# Tuning a nanobody against a DUF971 protein

The starting design is a nanobody modelled against a DUF971 domain-containing protein from an Acidimicrobiia bacterium. All structures and effects on binding described here come from computation, not from experiment.

Target sequence, possibly one domain of the protein: MSTFPQRIEVNEGTRVDITWDDGTETSYPARQLRVACMCAGCREPVGQAALQALLAGDDPITITETALVGGYALRFVFGPDGHGTGVYPLEDLRAMTESTAQ

Starting nanobody: EVQLVESGGGVVQPGGSLRLSCVASRITFRIHSMAWYRQTPGNQRDWLATITYNGKQFYADSVKGRFTVSRDNAKNTVYLQMNSLRPEDTALYYCRDLDDGYWGQGTLVTVSS

In silico complex, binder last:
């Protein structure tokens, strides 16, 4: 079973939609992706505190850039804070939806 | 609409332990990240701990080593185990659904002799 994206769209900066090469489609609010970030900075208390302060405000979380990394992951740059150090393996992205991956 | 209900608060002595629970309804809990906060009068809510949808845990320095966040997806519940409680831990404790931004109503913890 293939898990490679055929099409990746960032819709209005607030959602990422992926069409996979097995024909399934998944959708990810930017906020969901931002709260799930596992980069080294987000693992530190100061990075988590900064994220939590951002989430307490009224500004929507957005995605301003996407990139495929090494053919097996995606990287996003988020607004409004410019956070861009998170890398999301493709298999982890499929696990983040209500539908379980096959 | 998301509803979050905290419970387990109460009065304990210094050095004691409590376990807080937060039951979520009307969400796909398995894919949501959850957090605990606390608030004292006249102050903003302080972040304490986060547990991601896939079980990764983060803690504020003030509670690291004393508090443990966990989740039970079958029960739509997130927990906060609080050990070695101190008087400065007295506060109203809230859970939050980070994905949707909703807050619970809070449960009061009082640590006093």
């Amino acid at each position: 079973m293939s898990t490679f994206p055929q099409r990746i769209e960032v819709n209005e900066g607030t959602r990422v939609d992926i069409t996979w090469d097995d024909g399934t489609e998944t959708s990810y609010p930017a906020r969901q992706l931002r709260v799930a970030c596992m980069c080294a900075g987000c693992r530190e208390p100061v990075g988590q505190a900064a994220l939590q302060a951002l989430l307490a405000g009224d500004d929507p979380i957005t995605i301003t850039e996407t990139a495929l990394v090494g053919g097996y992951a995606l990287r996003f740059v988020f607004g409004p804070d410019g956070h861009g150090t998170g890398v999301y393996p493709l298999e982890d992205l499929r696990a983040m939806t209500e539908s379980t991956a096959q | 609409e998301v509803q979050l209900v905290e419970s387990g608060g109460g009065v304990v002595q210094p050095g004691g332990s409590l376990r807080l629970s937060c039951v979520a309804s009307r969400i796909t809990f398995r894919i949501h990240s959850m957090a605990w906060y606390r608030q004292t009068p006249g102050n903003q809510r302080d972040w304490l701990a986060t547990i991601t949808y896939n079980g990764k845990q983060f803690y504020a320095d003030s509670v690291k080593g004393r508090f443990t966040v966990s989740r039970d997806n079958a029960k739509n519940t997130v927990y906060l185990q609080m050990n070695s409680l101190r008087p400065e831990d007295t506060a109203l404790y809230y859970c939050r659904d980070l994905d949707d931004g909703y807050w619970g109503q809070g449960t009061l913890v009082t640590v006093s002799s």

Residues are numbered sequentially along each chain, not by an antibody scheme.

The nanobody sits on a patch of helices and loops. In CDR1, Thr28, Arg30 and Ile31 meet the target's loop from Met96 to Glu98, while Ser33 touches its Val35. In CDR2, Tyr53 lies against target Ala36 and Met96, and Lys56 and Phe58 flank target Met38. In CDR3, the backbones of Leu98 and Asp99 hydrogen-bond to target Arg31. The framework contributes too, with Tyr37 and Trp47 both reaching target Gln52.

Each trial alters the best design so far, called the reference, and is compared with it.

## 1. Position 56 in CDR2

What happens when the nanobody's Lys56 is changed to Ile?

Predicted affinity decreases, and the starting design remains the reference. Lys56 rests against target Met38, whereas the variant cannot be placed reliably. Isoleucine might seem a natural partner for methionine, but lysine also has a hydrocarbon stretch, and its length and flexibility may suit this spot better.

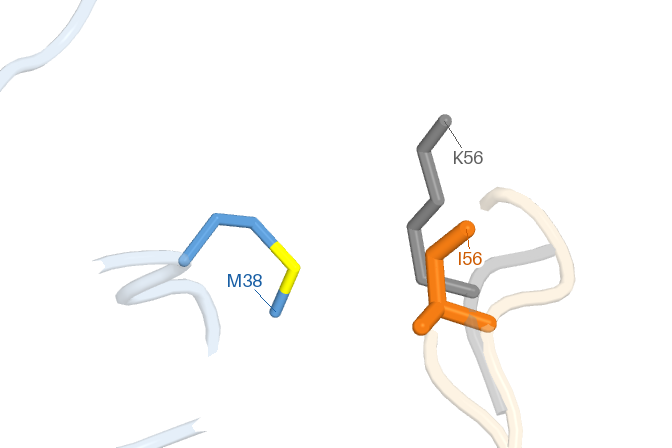
Lys56 to Ile near target Met38, with the old side chain in gray, the new one in orange and the target in blue. Each close-up shows one of several predicted models, with close polar atoms joined by dashes; the description keeps to bonds found in a majority of the models.

## 2. Position 98 in CDR3

How does the design fare with Leu98 changed to Ile?

It underperforms in silico, so leucine stays. Leu98 contacts the target's helical Val35 and Gln52, and its backbone hydrogen-bonds to target Arg31. With isoleucine, the binding geometry becomes uncertain. The two residues are isomers, which suggests that shape matters here: isoleucine branches closer to the backbone.

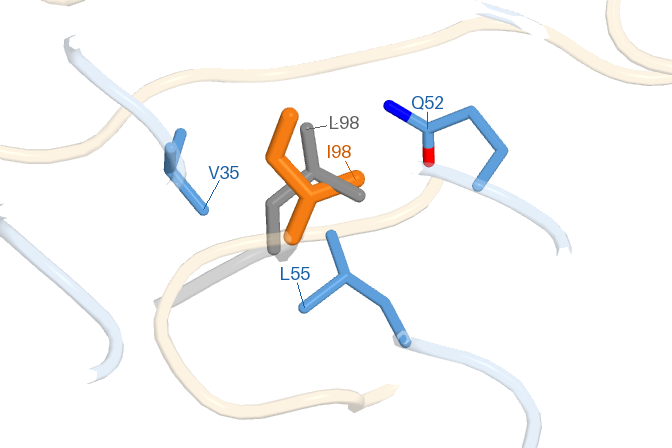
Leu98 to Ile beside target Val35, Gln52 and Leu55.

## 3. Position 98 in CDR3

What does changing Leu98 to Ser do?

The variant is expected to be a weaker binder and is set aside. It yields no dependable pose. Serine could in principle keep the backbone hydrogen bond to target Arg31, but this small polar residue probably cannot replace leucine's nonpolar contact with target Val35 and Gln52.

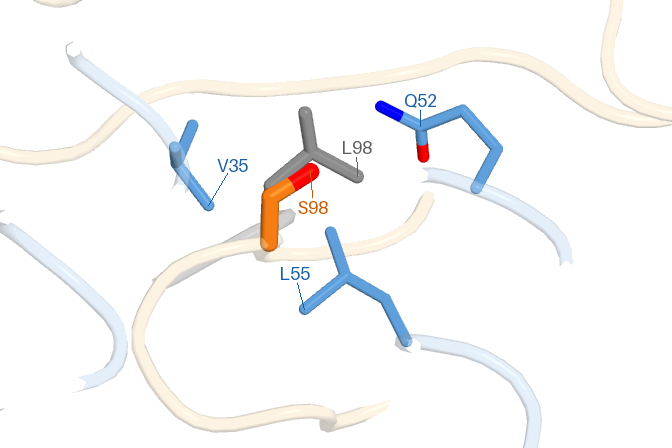
Leu98 to Ser, shown with target Val35, Gln52 and Leu55.

## 4. Position 33 in CDR1

Where does changing Ser33 to Ile leave the design?

It comes out behind in the prediction, and the reference is unchanged. Ser33 sits against target Val35, and no clear arrangement emerges with isoleucine. Although valine is hydrophobic, there may be too little room beside its helix for a larger partner.

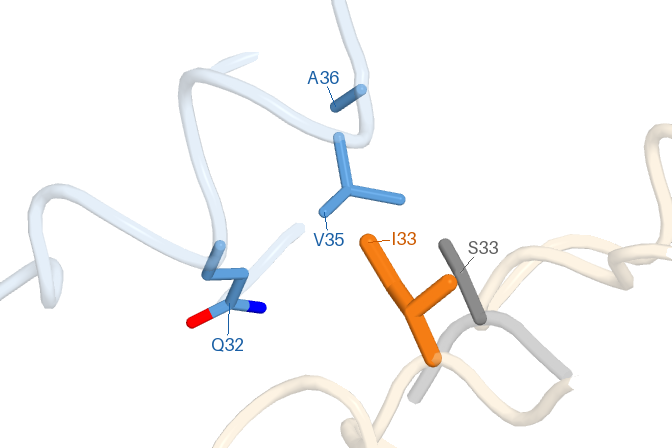
Ser33 to Ile next to target Gln32, Val35 and Ala36.

## 5. Position 58 in CDR2

What follows from changing Phe58 to Ser?

Predicted affinity increases greatly, and this variant becomes the reference. Phe58 lies against target Met38, Arg43 and Gln48. Serine gives up Gln48 but still touches the other two, and it adds a hydrogen bond to the backbone of Arg43.

Elsewhere, the nanobody's Thr50 and Thr52 now reach target Met38, and Thr52 also meets Ala36. Its Trp47 loses contact with target Ala49, and its Arg96 loses a hydrogen bond to the backbone of target Leu55. A plausible reading is that removing the ring lets CDR2 settle closer while supplying a polar partner for the target's backbone.

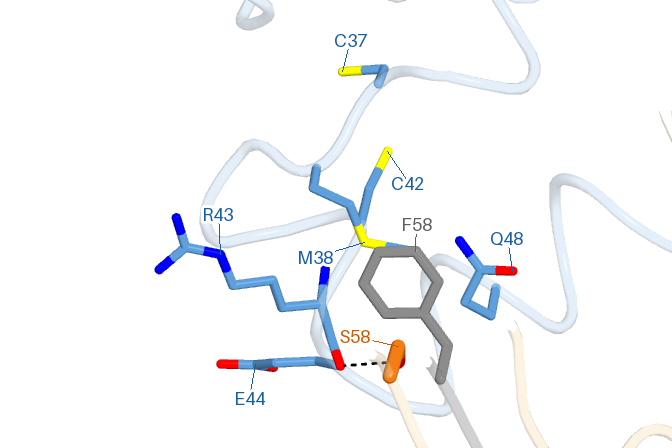
Phe58 to Ser among target residues including Met38, Arg43 and Gln48.

## 6. Position 31 in CDR1

How does changing Ile31 to Met affect the prediction?

The variant underperforms in silico, so Ile31 is retained. Isoleucine nestles against Met96, Thr97 and Glu98 in the target's loop. Methionine keeps Met96 and Glu98 but trades Thr97 for Ser99. The compact, branched side chain may fit this loop more snugly than a longer, more flexible one.

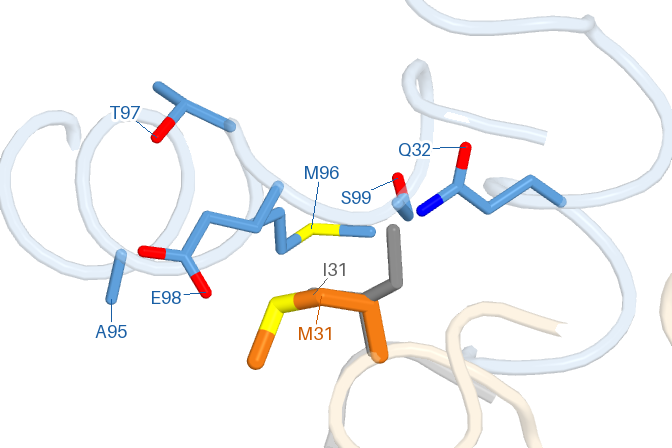
Ile31 to Met along the target stretch from Ala95 to Ser99.

## 7. Position 98 in CDR3

What is the result of changing Leu98 to Trp?

Predicted affinity decreases sharply, and the change is dropped. In this reference, Leu98 touches target Val35 and keeps its backbone hydrogen bond to target Arg31. The tryptophan variant has no trustworthy placement. Its broad, rigid ring system probably fits poorly in a space that accommodates leucine.

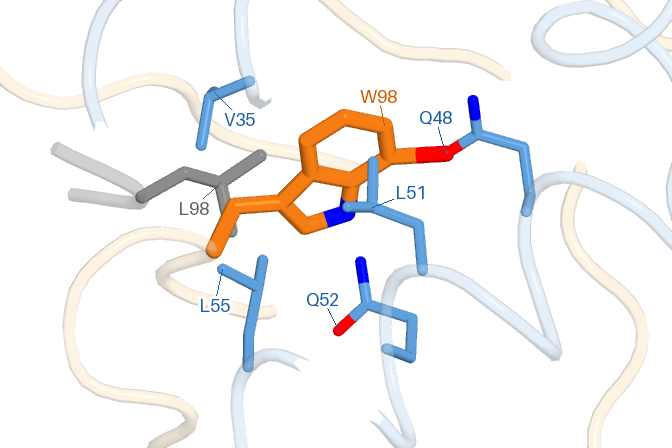
Leu98 to Trp with target Val35, Gln48, Leu51, Gln52 and Leu55.

## 8. Positions 52 and 59 in CDR2

What happens when Thr52 to His is combined with Tyr59 to Gln?

The pair comes out far behind in the prediction, and neither change is kept. Thr52 contacts target Ala36 and Met38, while Tyr59 only grazes target Pro45. How the variant would sit is unresolved. Histidine could crowd the nonpolar patch, but because the changes arrive together, the loss cannot be assigned to either.

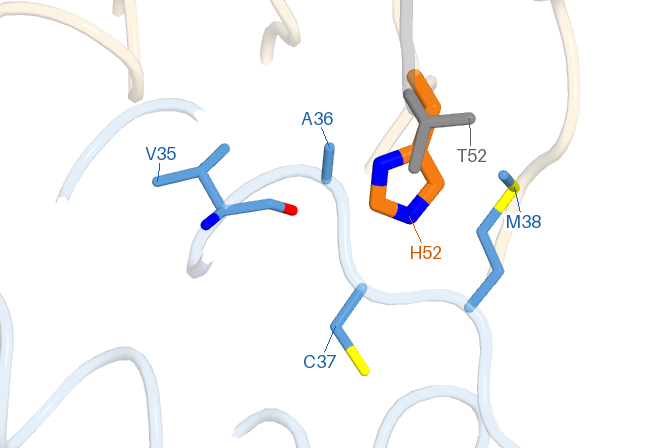
Thr52 to His beside target Val35, Ala36, Cys37 and Met38.

## 9. Position 54 in CDR2

How does the design respond when Asn54 is changed to Ser?

It is expected to be a much weaker binder, so Asn54 stays. The asparagine makes only marginal contact with target Asp92, yet the serine variant has no reliable pose. The contacts do not explain so large an effect. Asparagine often stabilizes turns, so a role in shaping CDR2 is possible.

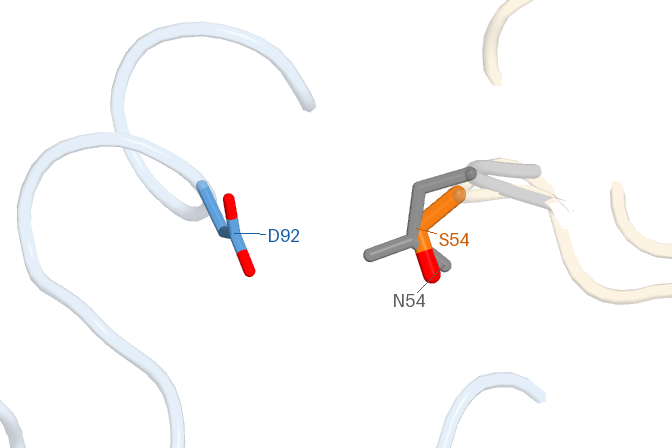
Asn54 to Ser near target Asp92, with the variant laid onto the reference pose.

## 10. Position 33 in CDR1

What comes of changing Ser33 to Lys?

The variant underperforms by a wide margin in silico and is discarded. Serine's contact with target Val35 gives way to an uncertain binding mode. Lysine and isoleucine differ in chemistry but are both larger than serine, so limited space is a reasonable shared explanation. Lysine may also pay for bringing a charge near a nonpolar residue.

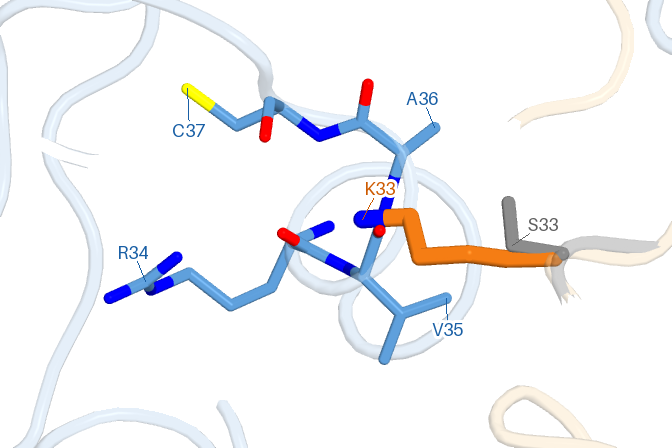
Ser33 to Lys, overlaid on the reference pose beside target Arg34, Val35, Ala36 and Cys37.

## 11. Position 59 in CDR2 and position 100 in CDR3

What happens when Tyr59 to Ile is combined with Asp100 to Gln?

The pair comes out ahead in the prediction, and both changes enter the reference. Before and after, position 59 merely brushes target Pro45, and position 100 is just at the edge of target Arg31.

The differences appear elsewhere. The nanobody's Trp47 regains target Ala49, and its Thr50 gains contact with target Gln48 and a hydrogen bond to Gln52. Meanwhile, its Tyr53 loses a hydrogen bond to the backbone of target Asp92, and its Ser58 no longer nestles against target Met38 and Arg43. The benefit may come from a small shift in seating, but neither change can be credited alone.

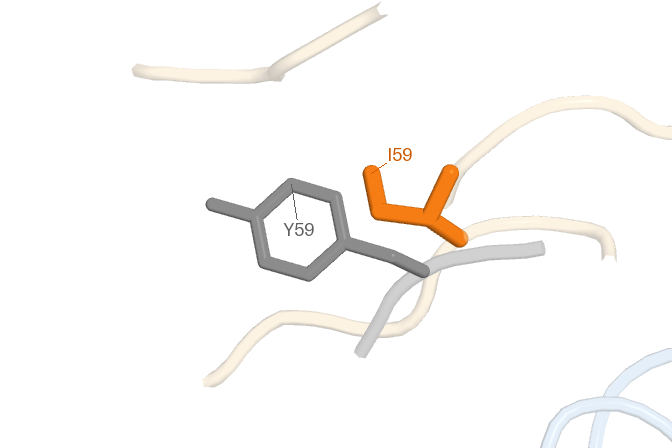
Tyr59 to Ile, with no target residue close enough to be drawn.

## 12. Position 28 in CDR1

What is the effect of changing Thr28 to Ile?

Predicted affinity decreases steeply, and threonine is kept. Thr28 lies against target Glu98, while the variant's position on the target is unclear. Both side chains are branched, but isoleucine is larger and lacks the hydroxyl, which may make it a poorer neighbor for a charged loop residue.

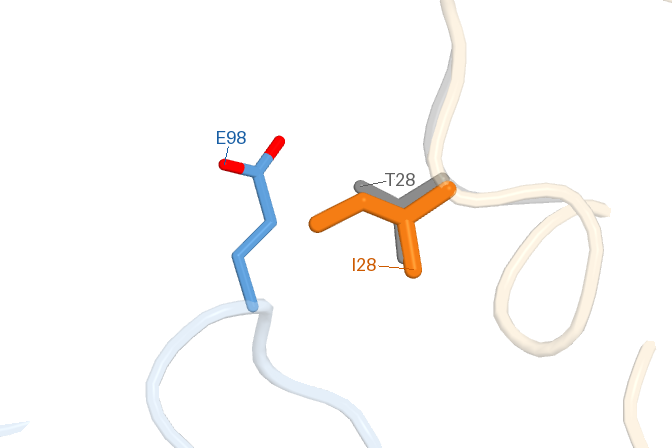
Thr28 to Ile near target Glu98, with the variant superimposed on the reference pose.

## 13. Position 58 in CDR2

How does changing Ser58 to Tyr turn out?

The variant comes out far behind in the prediction, so serine remains. Ser58 hydrogen-bonds to the backbone of target Arg43 and now touches target Gln48. The tyrosine variant cannot be positioned with confidence. It still offers a hydroxyl, but at the far end of a bulky ring, where it probably cannot stand in for serine's.

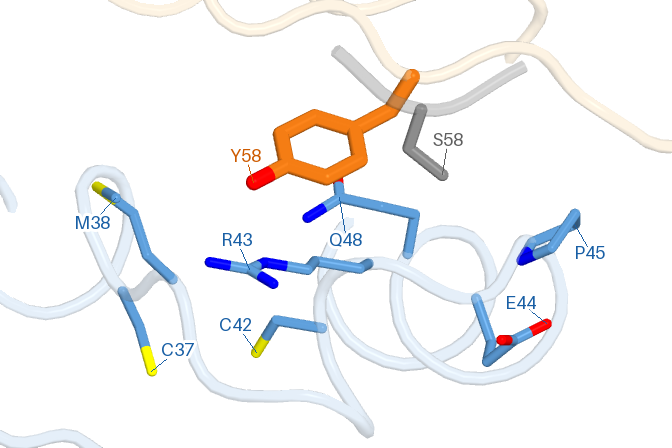
Ser58 to Tyr among target residues including Met38, Arg43, Pro45 and Gln48.

## 14. Position 58 in CDR2

What does changing Ser58 to Phe do in this reference?

This return to the starting residue is expected to give a much weaker binder and is not adopted. No credible pose replaces the one in which serine meets target Arg43 and Gln48. Serine is thus favored over phenylalanine both before and after the changes at 59 and 100, supporting the inference that this site suits a small polar residue.

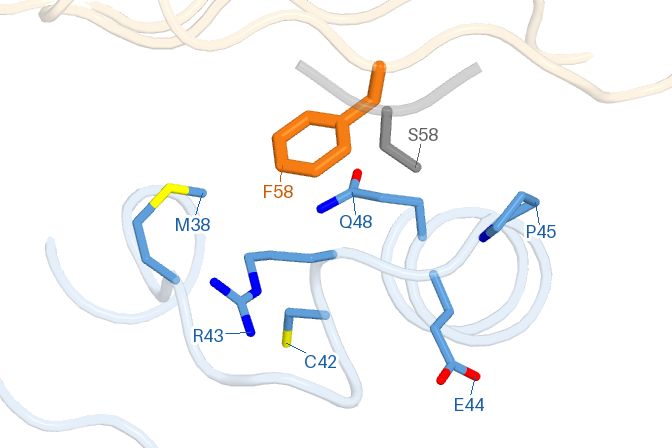
Ser58 to Phe, shown with target residues including Met38, Arg43 and Gln48.

## 15. Position 98 in CDR3

Where does changing Leu98 to Tyr lead?

The variant underperforms heavily in silico, and Leu98 is retained. Leucine contacts target Val35 and Gln52, with its backbone bonded to target Arg31, whereas tyrosine leaves the pose in doubt. Smaller, differently branched and aromatic replacements all trail leucine, which points to a need for its particular size and shape.

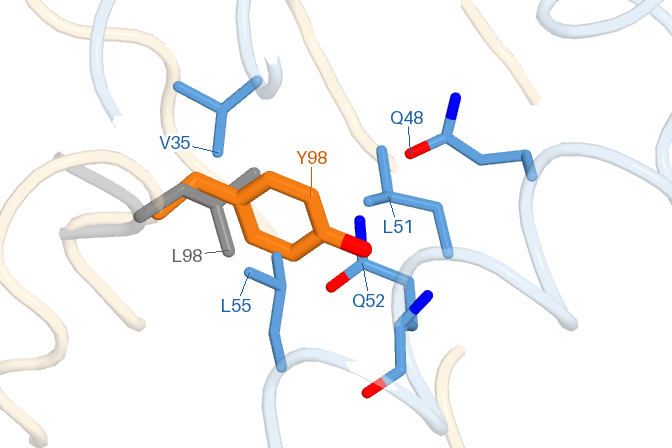
Leu98 to Tyr, placed on the reference pose near target Val35, Gln48, Leu51, Gln52 and Leu55.

## 16. Position 52 in CDR2

What happens when Thr52 is changed to Val?

Predicted affinity increases, and the variant becomes the reference. Valine keeps threonine's contacts with target Ala36 and Met38, and the nanobody's Ser58 again rests against target Arg43. Exchanging a hydroxyl for a methyl group preserves the shape and probably matches these nonpolar neighbors better.

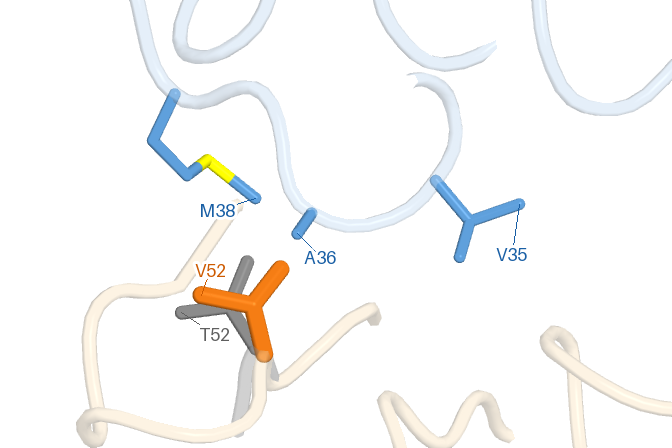
Thr52 to Val beside target Val35, Ala36 and Met38.

## The resulting design

The best design overall carries Thr52 to Val, Phe58 to Ser, Tyr59 to Ile and Asp100 to Gln. It far outperforms the starting design in silico, and its interface is predicted with confidence.

Final nanobody: EVQLVESGGGVVQPGGSLRLSCVASRITFRIHSMAWYRQTPGNQRDWLATIVYNGKQSIADSVKGRFTVSRDNAKNTVYLQMNSLRPEDTALYYCRDLDQGYWGQGTLVTVSS

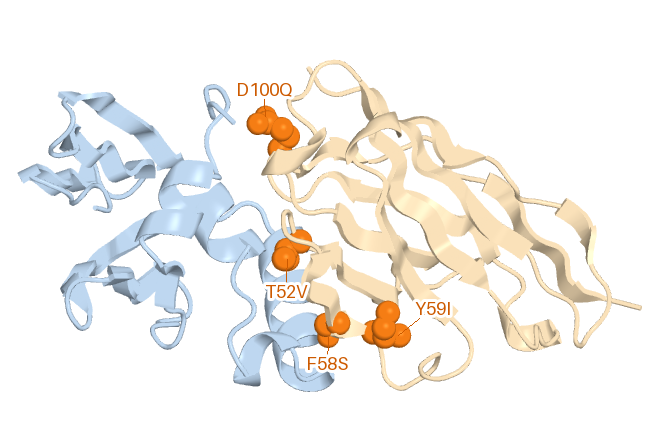
The whole final complex, with the target in pale blue, the nanobody in pale orange and the side chains that differ from the start as orange spheres.

## What this target wants from a binder

In CDR2, the predictions favor a small polar residue at 58, where serine hydrogen-bonds to the backbone of target Arg43, and a compact nonpolar one at 52, where valine meets target Ala36 and Met38. They also prefer Lys56 to isoleucine and Asn54 to serine. Ile59 and Gln100 are supported only as a pair.

In CDR3, they favor leucine at 98, against target Val35 and Gln52. In CDR1, they favor a small residue at 33, branched isoleucine at 31 along the target's Met96 to Glu98 loop, and polar threonine at 28.

The modelled interface also includes the nanobody's Tyr37, Trp47 and Thr50 around target Gln52, its Tyr53 against target Ala36 and Met96, and its Arg30 bonded to the backbone of target Ala95 and Thr97. No trial tests alternatives at these positions.

The predictions argue against aromatic rings at 58 or 98, larger residues at 33, and the assumption that more hydrophobic is always better. They favor side chains whose size, shape and polarity match the patch they face.